Reading a nanobody interface one mutation at a time

The target in these notes is a transcriptional regulator of the AsnC family from Rhodobacterales, a group of bacteria; the chain used here may be only one domain of the protein. Proteins of this family help bacteria switch genes on and off, often in response to amino acids.

Target sequence: MTTPLIIQLRCKPGTTYAVANAILLREFHSELYSTSGDFDLLLKVYPPEDADIGYFVDECFKGIEGIERTLTTLTFKAF

The binder is a nanobody, a single antibody domain of 116 residues. It reaches its target mainly through three loops, CDR1, CDR2 and CDR3, carried on a conserved framework. Residues are numbered sequentially along each chain, not by an antibody scheme.

Starting nanobody: QVQLQESGGGLVQAGGSLRLSCVASGRLDSDWLHVWFRQAPGKERKFVAAIFEGRPEYAESVKGRFTISRDNAKNTVHLQMNSLKPEDTAVYYCHSAHMRSIEQYWGKGTQVTVSS

The site on the target has two parts. The first is a helix that presents Thr16, Tyr17, Ala18, Ala20, Asn21, Leu24 and Leu25, a mixture of greasy and polar side chains. The second is the strand from Ser30 to Ser34, with the loop residues Glu27, Phe28 and His29 leading into it. In the starting design, CDR1 and CDR2 lie mostly over the helix, while CDR3 runs from the helix across the loop to the strand.

Everything below is computed: a model predicts both the structures and how each change shifts binding, and no experiment has tested any of it. Each design is compared with the baseline, meaning the best design so far, and its mutations are kept only if it is predicted to do better. At each step, try to guess the outcome from the mutation alone.

The first design carries E57M/I102R, one mutation in CDR2 and one in CDR3. Its predicted status is affinity much diminished versus the baseline, so neither mutation is kept. In the baseline, the binder's Glu57 packs on Gly14, Thr16 and Tyr17 of the target, and its side chain hydrogen-bonds to the backbone of Thr16 and Tyr17. Ile102 packs on the target's Glu27. With both changed, the model no longer places the binder with confidence, so there are no new contacts to trust. Methionine cannot replace the hydrogen bonds of glutamate, which may be part of the cause, but the two mutations are not separated here.

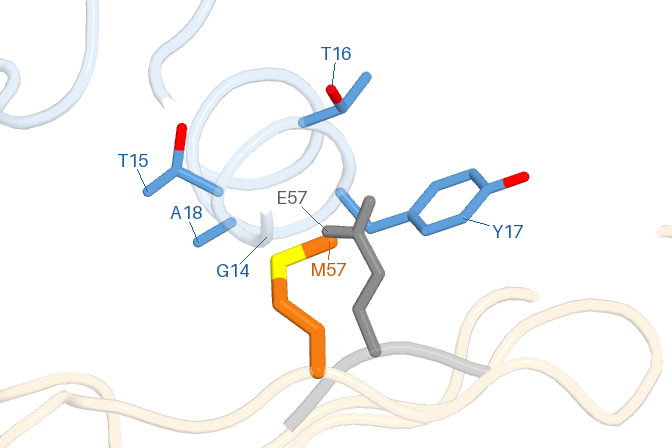
Close-up of E57M, with the old side chain gray, the new one orange, and target residues Gly14, Thr15, Thr16, Tyr17 and Ala18 in blue. The close-ups each come from a single predicted structure, whose polar contacts are dashed; the text follows the consensus of the predictions, so the two can differ.

Next comes V35Q/R55F, in CDR1 and CDR2. The interaction is predicted to lose a great deal of strength against the baseline, which stays as it was. Val35 packs on the target's Asn21, and Arg55 both packs on and hydrogen-bonds to Tyr17. The variant gives no dependable pose. Phenylalanine could still offer a flat surface to a tyrosine, but it has neither the charge nor the hydrogen bonding of arginine, and that may matter. The share due to V35Q remains unknown.

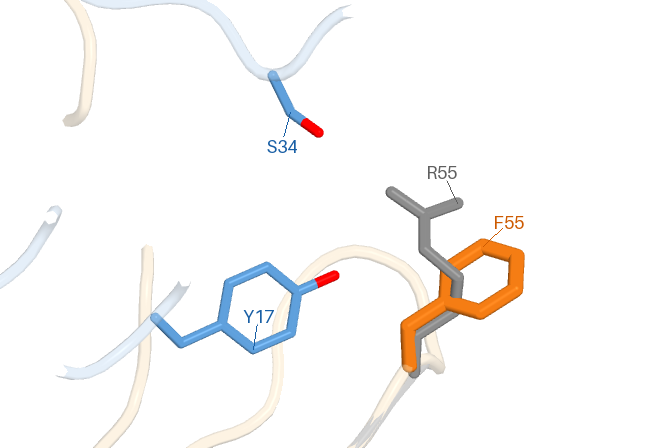
Close-up of R55F laid onto the earlier design's pose, with target residues Tyr17 and Ser34.

The third design carries P56D/Y58T, two mutations in CDR2. The pair is likely an improvement, by the model's reckoning, and both mutations join the baseline. The contacts say little about why. Pro56 only grazes the target's Tyr17, and Asp56 does the same. Tyr58 has a marginal contact with Gly14, and Thr58 has no steady contact at all. Both new side chains are smaller or more polar than a tyrosine, which may suit the edge of an interface, but that is a guess, and the credit belongs to the pair.

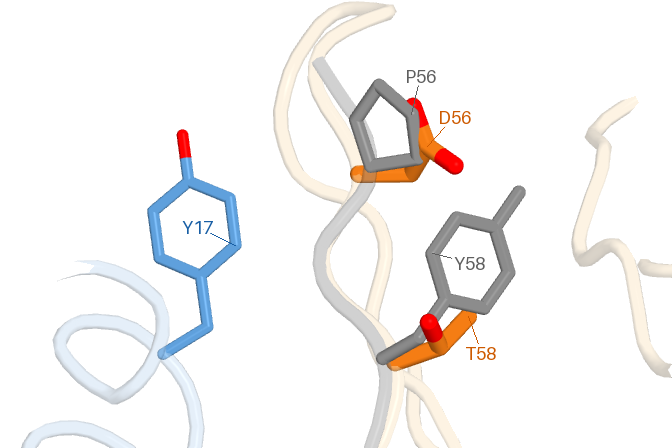
Close-up of P56D and Y58T, with target residue Tyr17.

The fourth design is D56N/I102L, which changes the newly acquired Asp56 and returns to CDR3. Against the baseline, it is predicted to lose heavily on affinity, and Asp56 and Ile102 stay. The direct contacts hardly move: Asn56 still only brushes Tyr17, and Leu102 still packs on Glu27. The losses appear next door, where Arg100 no longer packs on the target's Glu31 and the backbone of Ser101 no longer hydrogen-bonds to His29. Leucine is the same size as isoleucine but branches differently, so a small shift in the loop is possible. D56N, which removes a charge, cannot be excluded as a contributor.

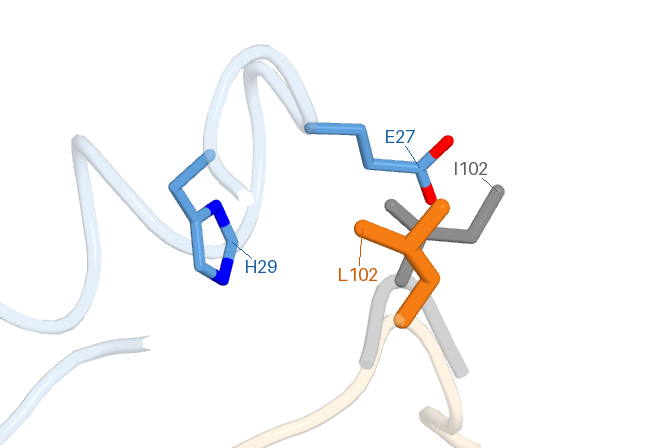
Close-up of I102L, with target residues Glu27 and His29.

Now consider F52V/M99Y, which shrinks a CDR2 side chain and puts an aromatic ring in CDR3. The predicted status is affinity greatly diminished versus the baseline, and both mutations are dropped. Phe52 packs on the target's Tyr17. Met99 packs on Leu32 and also pairs with it backbone to backbone. Neither replacement can be placed reliably. Valine offers less surface to Tyr17 than phenylalanine, and tyrosine is bulkier and more rigid than methionine; either could plausibly hurt, and the design does not say which does.

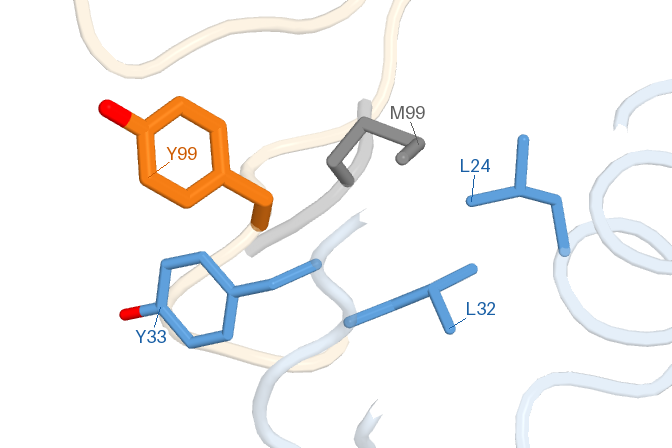
Close-up of M99Y, with target residues Leu24, Leu32 and Tyr33.

The sixth design is E57N/R100T, in CDR2 and CDR3. The interaction is expected to lose much of its strength against the baseline, which is unchanged. Glu57 again gives up its packing on Gly14, Thr16 and Tyr17 and its hydrogen bonds to the target's backbone. Arg100 gives up its packing on Glu31 and Tyr33. The model offers no trustworthy pose for the variant. Asparagine is polar but shorter than glutamate and uncharged, while threonine lacks the length and positive charge that arginine can offer near Glu31. Either loss may contribute.

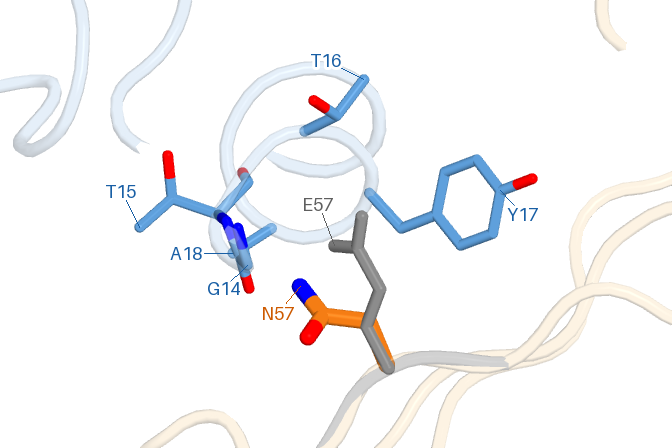
Close-up of E57N laid onto the earlier design's pose, with target residues Gly14, Thr15, Thr16, Tyr17 and Ala18.

R55P is a single mutation in CDR2, so whatever happens belongs to it. It is likely a setback, and the predicted drop is large; Arg55 stays. The baseline arginine packs on the target's Tyr17 and hydrogen-bonds to it, whereas the proline variant has no pose worth reading. Proline has a short, nonpolar side chain and also stiffens the backbone, so it probably cannot do the arginine's work. This agrees with the earlier R55F design, although that one carried a second mutation.

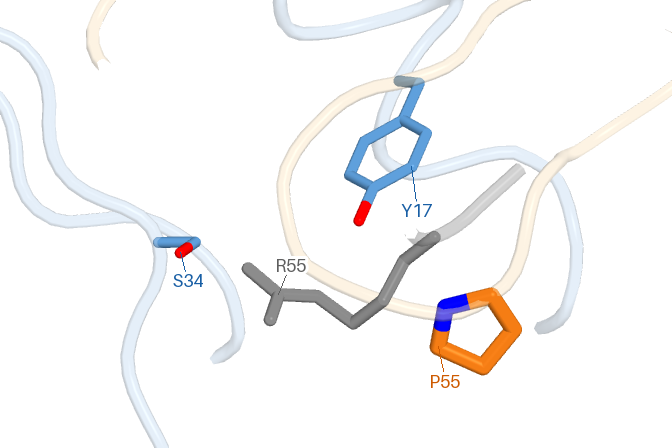
Close-up of R55P, with target residues Tyr17 and Ser34.

F52V/E57Y makes two changes in CDR2. Against the baseline, this variant loses badly on predicted affinity, and neither mutation is kept. Both positions meet the target's Tyr17: Phe52 by packing, and Glu57 by packing and by a hydrogen bond to its backbone, along with similar contacts at Thr16. No confident placement survives the change. Tyrosine is large and aromatic but lacks glutamate's negative charge, which may be what this spot needs. The smaller valine could add to the damage, so the blame stays shared.

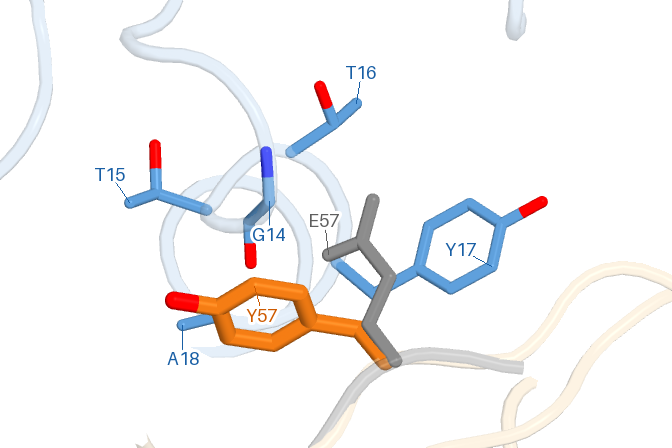
Close-up of E57Y laid onto the earlier design's pose, with target residues Gly14, Thr15, Thr16, Tyr17 and Ala18.

V35T is another single mutation, this time in CDR1. Its predicted status is affinity retained, about level with the baseline, and since it brings no gain, Val35 stays. Valine packs on the target's Asn21. Threonine, nearly the same size, also packs there and adds a hydrogen bond to Asn21. Elsewhere, Phe52 gains packing on Ser34, and Met99 on Tyr33. More contacts, then, do not guarantee a better prediction. One possible reason is that burying a polar group has a cost that offsets the new hydrogen bond.

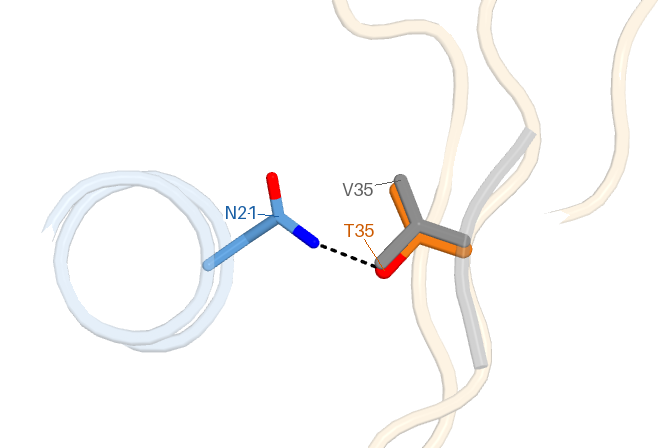
Close-up of V35T, with target residue Asn21.

The next design, M99Y/Q104Y, places two tyrosines in CDR3. The interaction is predicted to become far weaker than the baseline's, and both mutations are discarded. Met99 packs on the target's Leu32 and pairs with its backbone. The side chain of Gln104 hydrogen-bonds to Glu27 and to the backbone of Leu24, and it packs on Leu25. None of this can be traced in the variant. Two bulky rings replacing slimmer side chains may simply not fit, though which one matters more is open.

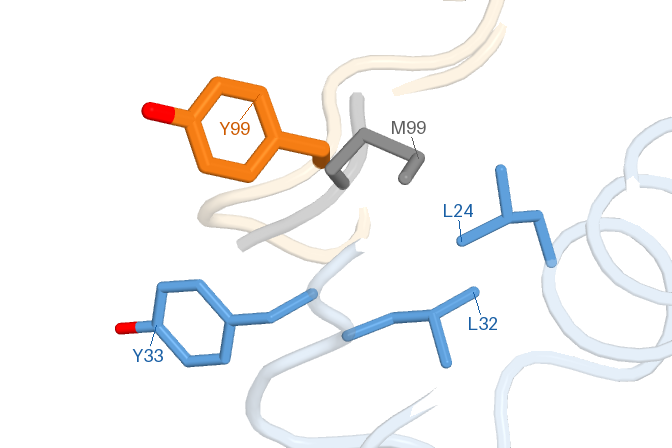
Close-up of M99Y laid onto the earlier design's pose, with target residues Leu24, Leu32 and Tyr33.

H95Q/Q104K also changes two CDR3 residues. It is likely a setback, and a large one by prediction, so the baseline holds. His95 hydrogen-bonds to the target's Asn21 and packs on Leu25, while Gln104 bonds to Glu27 and to the backbone of Leu24. The variant has no reliable pose. Both new side chains can form hydrogen bonds in principle, so polarity alone does not seem to be enough; size and shape probably count too. The pair does not show which position fails.

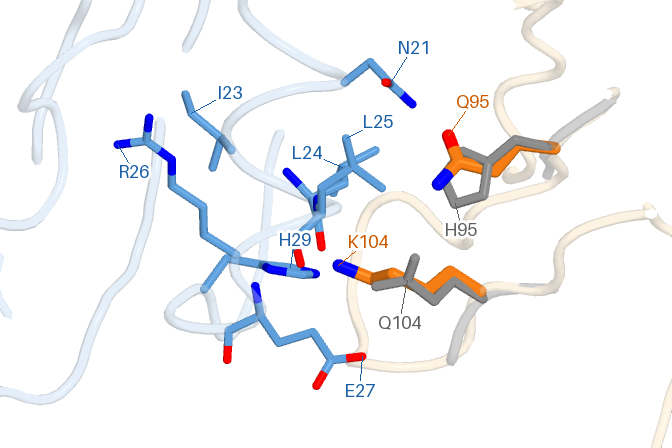
Close-up of H95Q and Q104K laid onto the earlier design's pose, with target residues from Asn21 to Glu27 and His29.

S101R puts a long, positively charged side chain in CDR3. Against the baseline, it is predicted to win on affinity, and Arg101 is carried forward. The contacts do not explain the gain. The backbone of residue 101 hydrogen-bonds to the target's His29 both before and after, the arginine side chain shows no listed contact of its own, and Gln104 even loses its bond to the backbone of Leu24. A long-range attraction between the new charge and acidic residues such as Glu27 or Glu31 is conceivable, but nothing here demonstrates it.

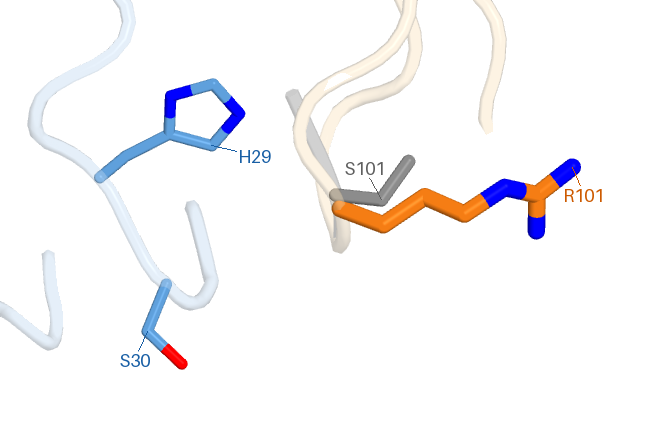
Close-up of S101R, with target residues His29 and Ser30.

H95V tests His95 by itself. The predicted status is affinity sharply diminished versus the baseline, and the histidine remains. It hydrogen-bonds to the target's Asn21 and packs on Leu25, and with valine the model finds no settled pose. Valine can supply grease but no hydrogen bond, so Asn21 is probably left without its polar partner. Here the loss can be assigned to this position, which the earlier H95Q/Q104K design could not do.

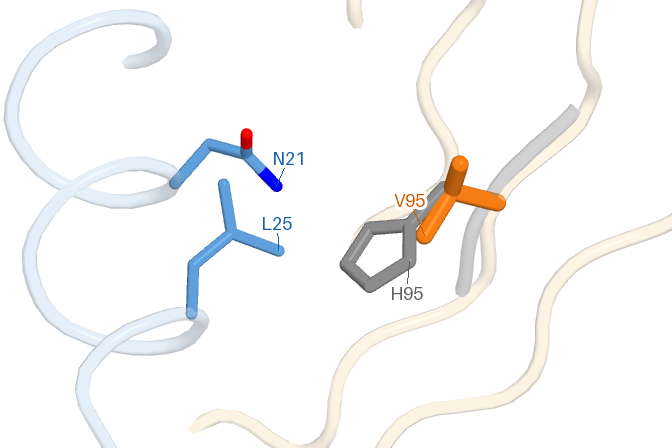
Close-up of H95V laid onto the earlier design's pose, with target residues Asn21 and Leu25.

L33Y/I102K alters CDR1 and CDR3 together. The interaction is predicted to lose strength against the baseline, again by a wide margin, and neither mutation is kept. Leu33 packs on four target residues of the helix: Tyr17, Ala20, Asn21 and Leu24. Ile102 packs on Glu27 and His29. No clear pose remains afterwards. Tyrosine is larger than leucine and carries a polar group, which may not suit a snug greasy contact. Lysine at 102 might have been expected to attract Glu27, yet no benefit shows in the pair.

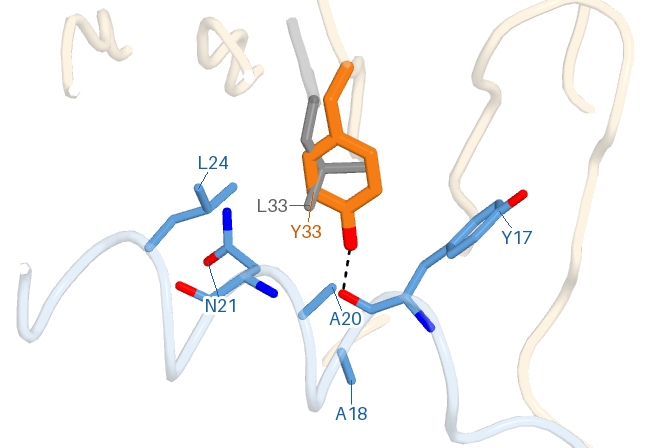
Close-up of L33Y, with target residues Tyr17, Ala18, Ala20, Asn21 and Leu24.

H98Y/Q104M is a further pair in CDR3. It is likely a setback, with a large predicted loss, and the baseline carries on. This time the pose can be read. The backbone of His98 had a hydrogen bond to the target's His29, and Tyr98 has only a faint contact with Leu24. Gln104 had hydrogen bonds to Glu27 and the backbone of Leu25; Met104 packs on Leu24, Leu25 and Glu27 but makes no such bonds. Leu33 and His95 also lose packing, while Glu57 gains some on Thr15. The lost polar contacts probably outweigh the added grease, though the two mutations share the result.

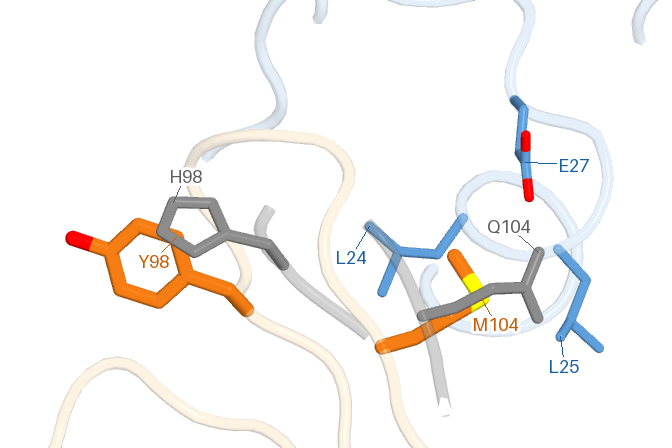
Close-up of H98Y and Q104M, with target residues Leu24, Leu25 and Glu27.

W32Y/A50G trims two side chains, one in CDR1 and one in CDR2. Against the baseline, the variant wins on predicted affinity, and both mutations are carried forward. Residue 32 has no steady contact with the target either as tryptophan or as tyrosine. Ala50 packs on Tyr17, and Gly50 only skims it. Direct contact therefore falls slightly while the prediction improves, and the contacts offer no explanation. The gain belongs to the pair, since neither mutation is seen alone.

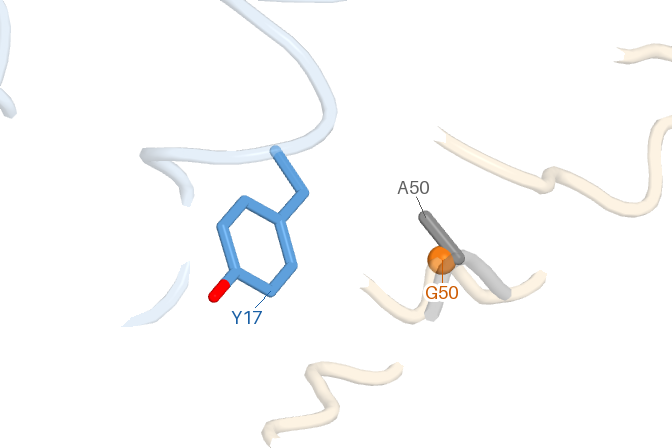
Close-up of A50G, with target residue Tyr17.

L33K is a single mutation in CDR1. Its predicted status is affinity much diminished versus the baseline, so Leu33 stays. The leucine's packing on Tyr17, Ala20, Asn21 and Leu24 of the target gives way to a pose the model cannot settle. Lysine is long enough to make contact but carries a positive charge, and placing a charge against a largely greasy patch is probably costly.

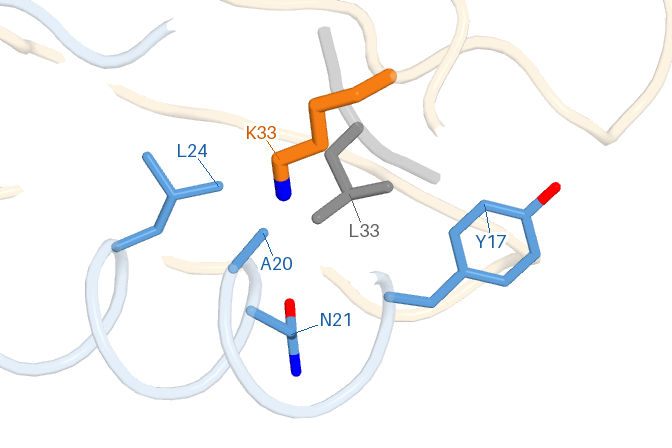
Close-up of L33K, with target residues Tyr17, Ala20, Asn21 and Leu24.

L33Q/V35T changes two neighboring CDR1 positions. The interaction is predicted to be far weaker than the baseline's, and both mutations are dropped. Leu33 covers the same four helix residues as before, and Val35 packs on Asn21; neither contact can be followed into the variant. V35T alone was about neutral on an earlier baseline, so suspicion falls on L33Q, whose polar side chain is a poor match for greasy neighbors. That remains an inference, because the two mutations could also interact.

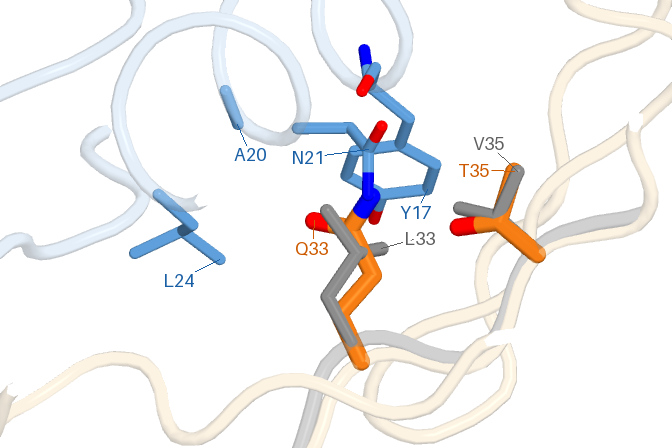
Close-up of L33Q and V35T laid onto the earlier design's pose, with target residues Tyr17, Ala20, Asn21 and Leu24.

E57F finally changes Glu57 without a partner. It is likely a setback, and the predicted loss is large; the glutamate stays. Its packing on the target's Gly14, Thr16 and Tyr17, and its hydrogen bonds to the backbone of Thr16 and Tyr17, have no dependable counterpart in the variant. Phenylalanine is big enough to pack but cannot hydrogen-bond through its side chain, which probably leaves those backbone groups unsatisfied.

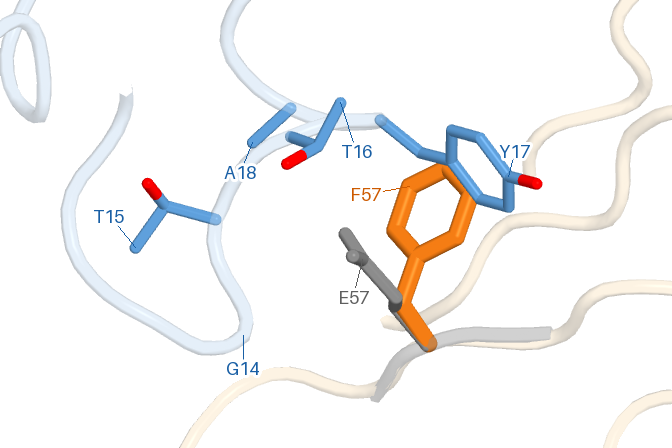
Close-up of E57F laid onto the earlier design's pose, with target residues Gly14, Thr15, Thr16, Tyr17 and Ala18.

The best design is therefore the one that combines P56D/Y58T, S101R and W32Y/A50G. It is predicted to bind far better than the starting nanobody, and its modelled interface is confident.

Final nanobody: QVQLQESGGGLVQAGGSLRLSCVASGRLDSDYLHVWFRQAPGKERKFVAGIFEGRDETAESVKGRFTISRDNAKNTVHLQMNSLKPEDTAVYYCHSAHMRRIEQYWGKGTQVTVSS

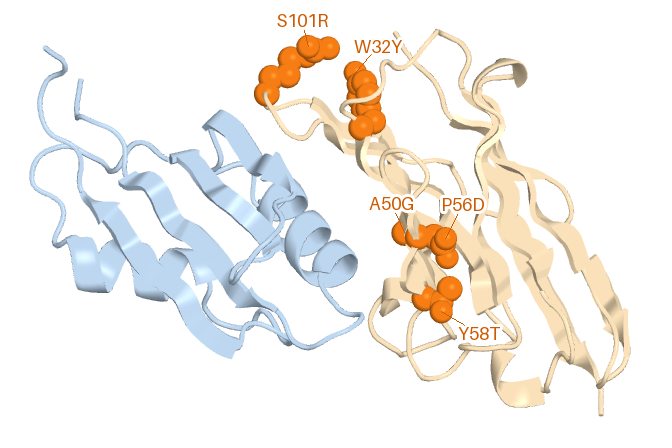
The whole final complex, target pale blue and binder pale orange, with the side chains that differ from the start shown as orange spheres.

What does this target want from a binder? The predictions favor keeping a few anchors and adjusting what lies around them. At position 57, keep glutamate: methionine, asparagine, tyrosine and phenylalanine all accompany large losses, and phenylalanine does so alone. At position 33, facing Tyr17, Ala20, Asn21 and Leu24, keep a leucine and avoid charge; lysine fails alone, while tyrosine and glutamine fail in pairs. At position 95, keep histidine, which both bonds to Asn21 and packs on Leu25. At position 55, keep arginine over Tyr17, since proline alone is costly. In the final design that arginine packs on Tyr17 without a listed hydrogen bond, so the bond is not the whole story.

Other lessons are less certain because the mutations came in pairs. Phe52, Met99, Arg100, Ile102 and Gln104 look best left alone, but no design isolates any of them. Position 35 tolerates threonine in place of valine, with no predicted gain. The improvements all come from residues with little or no side-chain contact, or from trimming a modest one: Asp56 with Thr58, Arg101, and Tyr32 with Gly50. The contacts do not explain these gains, so treat them as places to explore, not as rules.